# Fitting a minibinder to a bacterial MoaD/ThiS protein

The surface covered by this 91-residue minibinder is a largely hydrophobic patch of β-sheet on a bacterial MoaD/ThiS family protein. A polar loop and a tryptophan border it on one side, and the target's C-terminal tail on the other. The binder meets it with helices 3 and 4 and their connecting loop.

Target sequence: MMARVEVQLPSVFTPIVAGRLAFALEAESLRAAWQALRRERPEVGLHLFDENGELRRHVLCFHNDRNSRWLQGGDAPLRDGDTLLFMQAVSGG

Starting binder: SVEEVRRRVERFVERQARKLKGKKRELVAELASYFLRKVDRYGIDDLELAQIIIDIIDLAASSSDVDYGRESGKETIDKLVAAYLRRIAAQ

Predicted complex (target, then binder):
Amino acid sequence: MMARVEVQLPSVFTPIVAGRLAFALEAESLRAAWQALRRERPEVGLHLFDENGELRRHVLCFHNDRNSRWLQGGDAPLRDGDTLLFMQAVSGG
Amino acid sequence: SVEEVRRRVERFVERQARKLKGKKRELVAELASYFLRKVDRYGIDDLELAQIIIDIIDLAASSSDVDYGRESGKETIDKLVAAYLRRIAAQ
């Protein structure tokens, strides 16, 4: 059901989150966690997800040691203690 | 096997070396070598982890800021290897 997971953000987010790059989040599934991020942390969510709530092209999300993109649009349940690690490429030109 | 993991990563580096130049080519090689040292140290034989690391290196090399790509790549590789090792230890 609801699981408590740790979200870990890449260092480019440091100014946006005042240095709090890791924090807890409660959600039942991977996609529910993404929606909770968009709702509860819109300043973060705008950089990670497009207008449809899907990961942006230059963003990866790892659920523990698995790539979320391997679900090919599917979902996955979450367990207490899981991690959601985001990685983002930066564009300068 | 460890040999298959090494071969998978080395093939990726060879393909990228034909596409990339300069600092990005060097970054791919550096991050691959960084992971391969962990493969040898811990006996990593998981091909799915190897593919995750390849995805990480590919994304890191796509950053326009090469220094950021290097640092984020190494940090992410460390975190994924740690998660893998925790999973193996629990089995």

Every structure and outcome here is computed rather than measured, so treat effects on binding as plausible guesses. Each variant adds binder mutations to the baseline, the best design so far, and replaces it only after a predicted gain.

## The rim of the interface

Problem: What happens with E48R+Y68A+K79L, spread across helices 3 and 4?

Solution: A large predicted loss. In the baseline, binder Glu48 forms a salt bridge with target Arg66, Tyr68 covers target Val12 and Val90, and Lys79 touches target Leu85. The variant cannot be placed reliably, so charge repulsion and the missing aromatic ring are only possible causes.

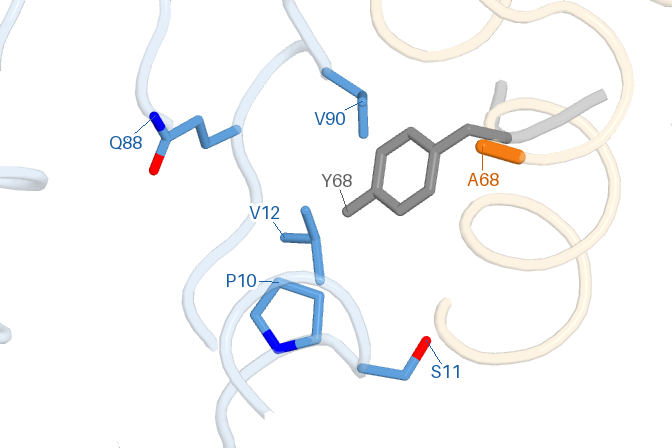
Y68A beside target Val12 and Val90, with the old side chain gray, the new one orange and target residues blue. In every panel, a dashed line is a polar contact in that particular model; the description keeps to bonds found in a majority of the models.

Problem: How does L49F, in helix 3, fare alone?

Solution: It is predicted to be strongly deleterious. Binder Leu49 has no consistent partner, whereas phenylalanine rests against target Asp65. That added contact does not explain the loss.

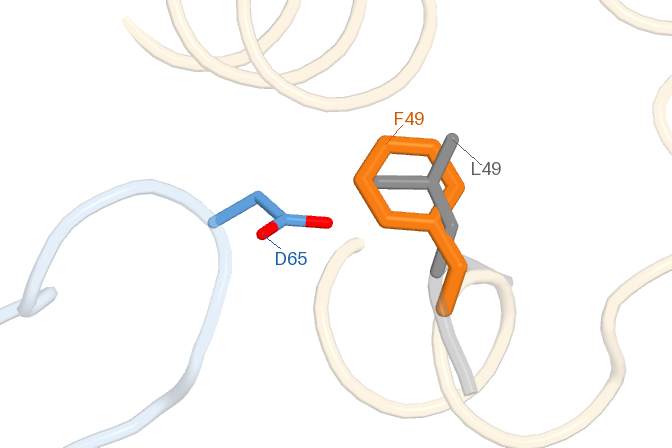
L49F next to target Asp65.

Problem: What about Y34D+I52S+S72Q, in helices 2, 3 and 4 respectively?

Solution: The trio is predicted to be beneficial and becomes the baseline. Binder Ile52 lies against target Phe62, Arg66 and Trp70, while serine keeps only Phe62. Binder Gln72 brushes target Val12, Met87 and Gln88, and position 34 makes no lasting contact. A small polar residue at 52 may suit this polar edge, though its effect is not isolated.

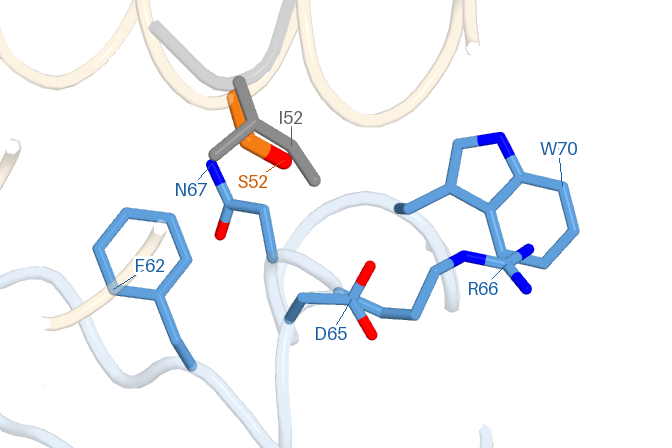
I52S among target Phe62, Arg66 and Trp70.

## The hydrophobic sheet

Problem: How does D65S+Q72Y+L80F, in the connecting loop and helix 4, compare?

Solution: It is predicted to be very damaging. Binder Tyr72 hydrogen-bonds to the target's Gln88 backbone, and Phe80 adds target Leu85. However, binder Thr76 loses target Met87 and Tyr84 loses target Asp65, while Ser65 gives up a faint contact with the target's tail. The larger rings may displace their neighbors.

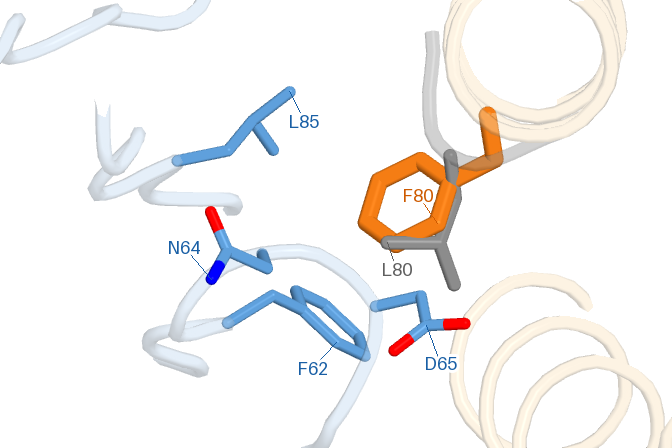
L80F near target Phe62, Asp65 and Leu85.

Problem: What follows from E48Q+S52W+L59Q+E75L?

Solution: The predicted loss is large, with no dependable bound arrangement. Baseline Leu59 nestles among target His58, Leu60, Met87, Gln88 and Ala89, where polar glutamine may fit poorly. The mutations also remove the charge that pairs with target Arg66 and the glutamate that hydrogen-bonds to target Ser11.

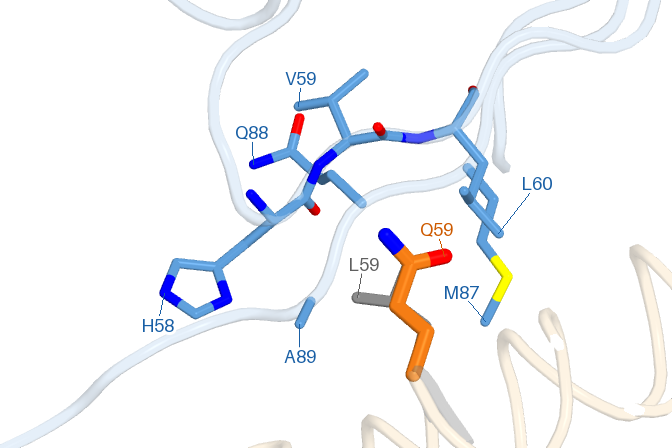
L59Q, overlaid on the baseline pose, near target His58, Leu60 and Met87.

Problem: Where does E48K+L59V+K79W+L80W leave the design?

Solution: At a large predicted loss. The tryptophans add contacts with target Gln8 and Leu85, but binder Val59 reaches only target Leu60 and Met87. Binder Lys48 loses the salt bridge to target Arg66, and binder Ser64 its hydrogen bonds to target Val90. The extra packing apparently cannot compensate.

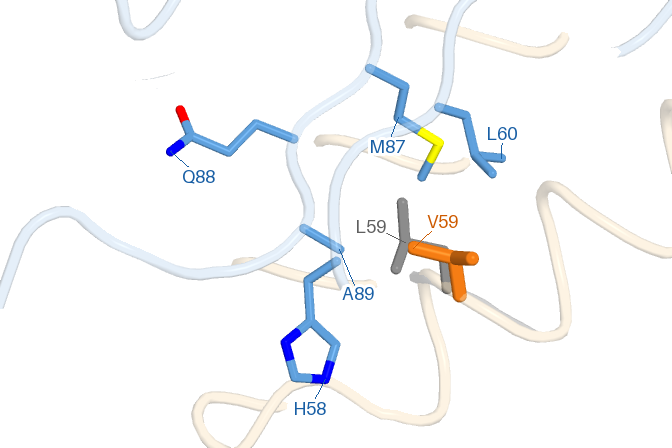
L59V facing target His58, Leu60, Met87 and Ala89.

Problem: What does G73M do in helix 4?

Solution: This single mutation is predicted to be highly deleterious. Glycine only grazes target Met87, while methionine presses against it. Pairing hydrophobic side chains is often favorable, but there may be too little room here.

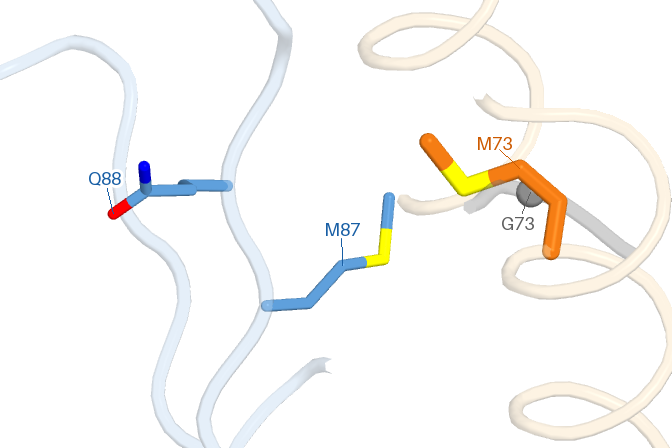
G73M beside target Met87 and Gln88.

## The tail and the edges of the sheet

Problem: What is the effect of S52Y+S63W+L80N?

Solution: A steep predicted loss, with the binder's placement uncertain. In the baseline, Ser52 and Leu80 both touch target Phe62, and loop residue Ser63 hydrogen-bonds to the target's Val90 backbone. Crowding by the rings and the loss of hydrophobic leucine could both contribute.

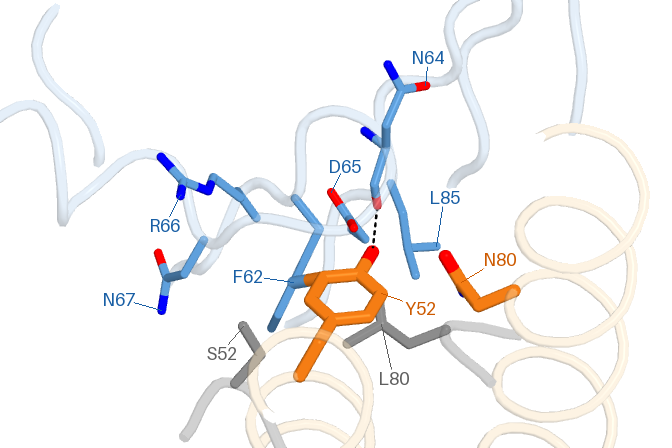
S52Y+L80N around target Phe62, Asp65 and Leu85.

Problem: How does D55L+S63R+T76I+K79L turn out?

Solution: It is predicted to be deleterious. Binder Leu55 trades a hydrogen bond with target Asn67 for contact with target Leu60. Binder positions 63 and 64 each lose a hydrogen bond to target Val90, suggesting a looser hold on the tail. On helix 4, Ile76 keeps threonine's partners, but Leu79 lets go of target Leu85.

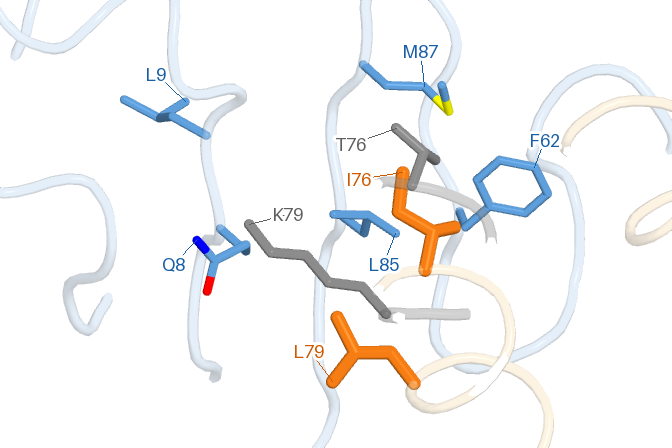
T76I+K79L near target Gln8, Leu85 and Met87.

Problem: What comes of E48D+L49I+E75P+L80K?

Solution: The set is predicted to be severely damaging, and no reliable complex emerges. Proline cannot reproduce the bonds from binder Glu75 to target Ser11, and may distort helix 4. Lysine puts a charge where leucine covers target Phe62.

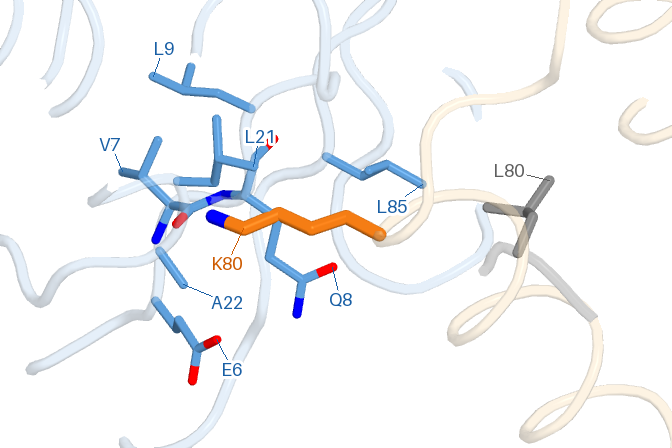
L80K, overlaid on the baseline pose, with target Glu6, Gln8 and Leu85.

## The polar loop

Problem: And E48D by itself?

Solution: A predicted gain, which is carried forward. Binder Asp48 keeps glutamate's salt bridge to target Arg66 and its contact with target Trp70. Elsewhere, binder Lys79 gains a hydrogen bond to the target's Leu9 backbone, while binder Ser64 and Leu80 each shed a contact. The shorter side chain may let the binder settle differently.

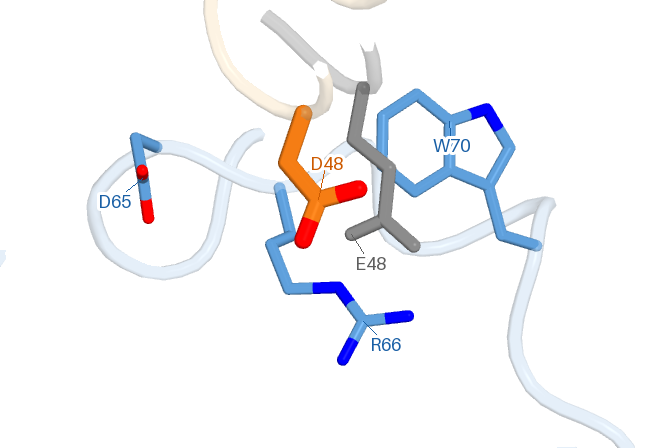
E48D beside target Arg66 and Trp70.

Problem: What does D48G+L49F+I56A+T76V bring?

Solution: It is predicted to be advantageous, and all four mutations join the baseline. Binder Gly48 hydrogen-bonds to target Arg66 through its backbone, while binder Asp46 takes over the salt bridge. Binder Phe49 meets target Asp65, Ala56 keeps target Met87 but releases Phe62, and Val76 retains target Leu85 and Met87. Hydrogen bonds to target Ser11 and Leu9 disappear.

L49F alone is a large predicted loss in the starting design, so its effect may depend on having smaller neighbors.

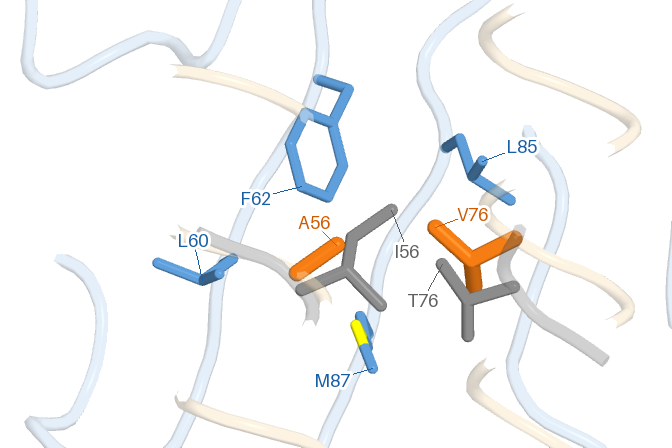
I56A+T76V facing target Phe62, Leu85 and Met87.

## The center of the patch

Problem: How does the design respond to A56G+L59E+R87E?

Solution: With a large predicted loss and no trustworthy pose. Binder Glu59 would bring charge into a mostly hydrophobic site, and Glu87 would face target Asp65, arginine's salt-bridge partner, with a like charge. Glycine may also weaken helix 3.

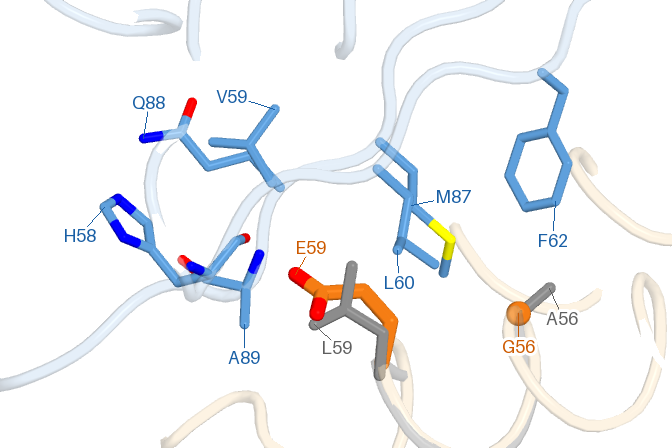
A56G+L59E, overlaid on the baseline pose, near target Leu60, Phe62 and Met87.

Problem: What is the result of L59G+V76W+A83Q?

Solution: The variant is predicted to be strongly deleterious. Binder Gly59 retains only a glancing contact with target Ala89. Binder Trp76 exchanges target Leu85 for Gln88, and binder Gln83 adds a hydrogen bond to target Thr83. Emptying the leucine's site plausibly outweighs these additions.

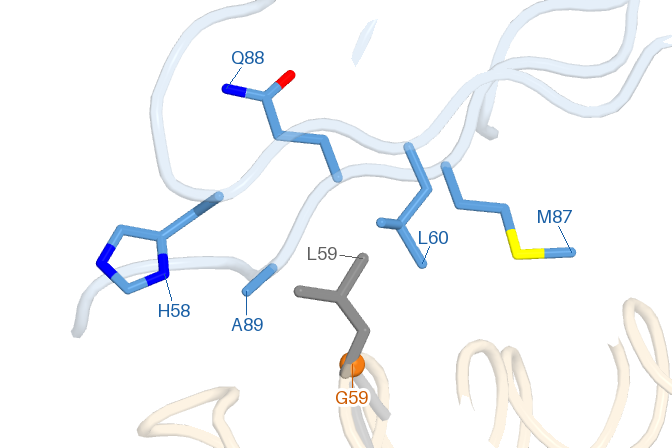
L59G among target Leu60, Met87 and Ala89.

Problem: How about D55S+A56P+L59F+R87D?

Solution: A heavy predicted loss. Binder Phe59 keeps all of leucine's partners and adds target Val59, so the cause may lie elsewhere. Binder Ser55 loses hydrogen bonds to target Asn67 and Trp70, proline may strain helix 3, and binder Asp87 pairs with target Arg79 in place of Asp65.

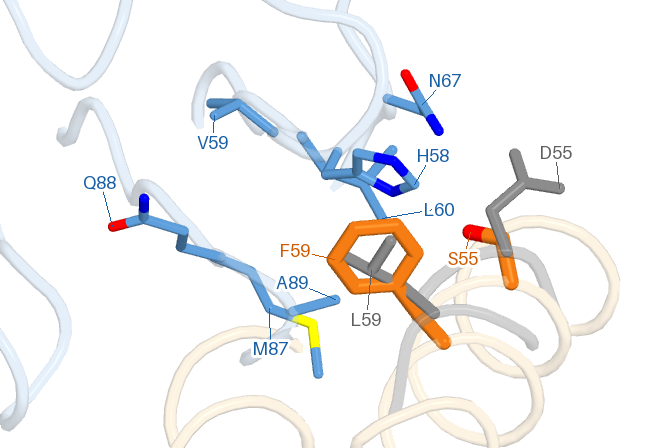
D55S+L59F near target Val59, Leu60, Asn67 and Met87.

## Where loop meets sheet

Problem: Which way does F49M+S52N+Q72K go?

Solution: It is predicted to be damaging. Binder Asn52 preserves serine's hydrogen bonds to the backbone of target Asp65 and Asn67, but leaves Phe62. Binder Met49 only skims target Asp65, and Lys72 reaches target Pro10 but loses glutamine's bond to the target's Gln88 backbone. Several small costs may add up.

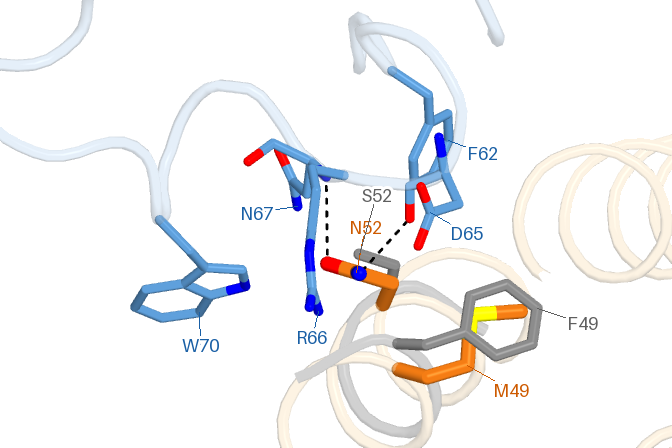
F49M+S52N beside target Phe62, Asp65 and Asn67.

Problem: What changes with S52A+Y68H+V76L?

Solution: The outcome is a predicted loss. Binder Ala52 still touches target Phe62 and Arg66 but has no hydroxyl for bonding to the loop. Binder His68 keeps target Val90 and loses Val12. Binder Leu76 adds target Phe62, while Ala56 parts from target Met87. The missing hydrogen bonds are a plausible contributor.

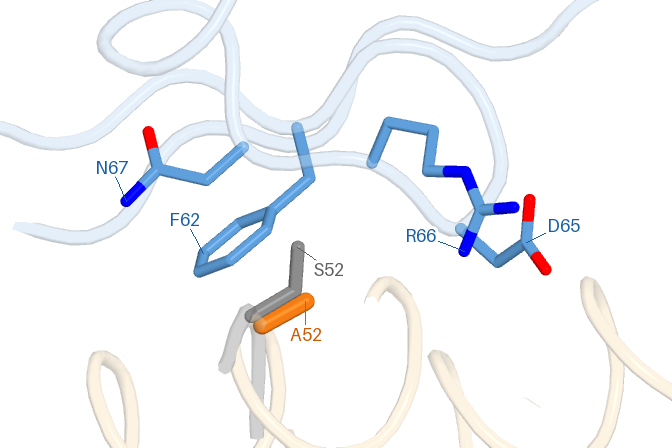
S52A among target Phe62, Asp65, Arg66 and Asn67.

## The whole interface

The best design is the one produced by D48G+L49F+I56A+T76V. Altogether it carries Y34D+E48G+L49F+I52S+I56A+S72Q+T76V, a large predicted gain over the start, with a confidently modelled interface.

Final binder: SVEEVRRRVERFVERQARKLKGKKRELVAELASDFLRKVDRYGIDDLGFAQSIIDAIDLAASSSDVDYGREQGKEVIDKLVAAYLRRIAAQ

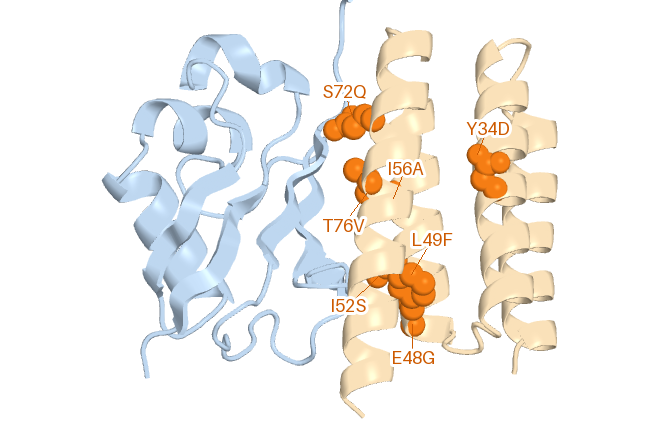
The final complex, with the target pale blue, the binder pale orange and side chains that differ from the start as orange spheres.

Over the sheet, the predictions favor modest hydrophobic side chains. Binder Leu59, Ala56, Val76 and Leu80 together cover target Leu60, Phe62, Leu85 and Met87. Every variant replacing either binder leucine is a large predicted loss, though always alongside other mutations.

At the polar loop, they favor small hydrogen-bonding residues and complementary charges. Binder Ser52 bonds to the loop's backbone and Asp55 to target Asn67 and Trp70, while binder Asp46 pairs with target Arg66 and binder Arg87 with target Asp65. At binder position 48, aspartate is preferred to glutamate, and glycine appears workable when a neighbor supplies the charge.

Along the tail, they favor binder Ser63, Ser64 and Gln72 bonding to the target's backbone, with binder Tyr68 covering target Val12 and Val90.

The predictions argue against methionine at binder position 73 and, less directly, against large rings at 52, polar residues at 59 or 80, and prolines within the contacting helices. Added contacts alone are a poor guide, since several variants gain them and are still predicted to bind less well.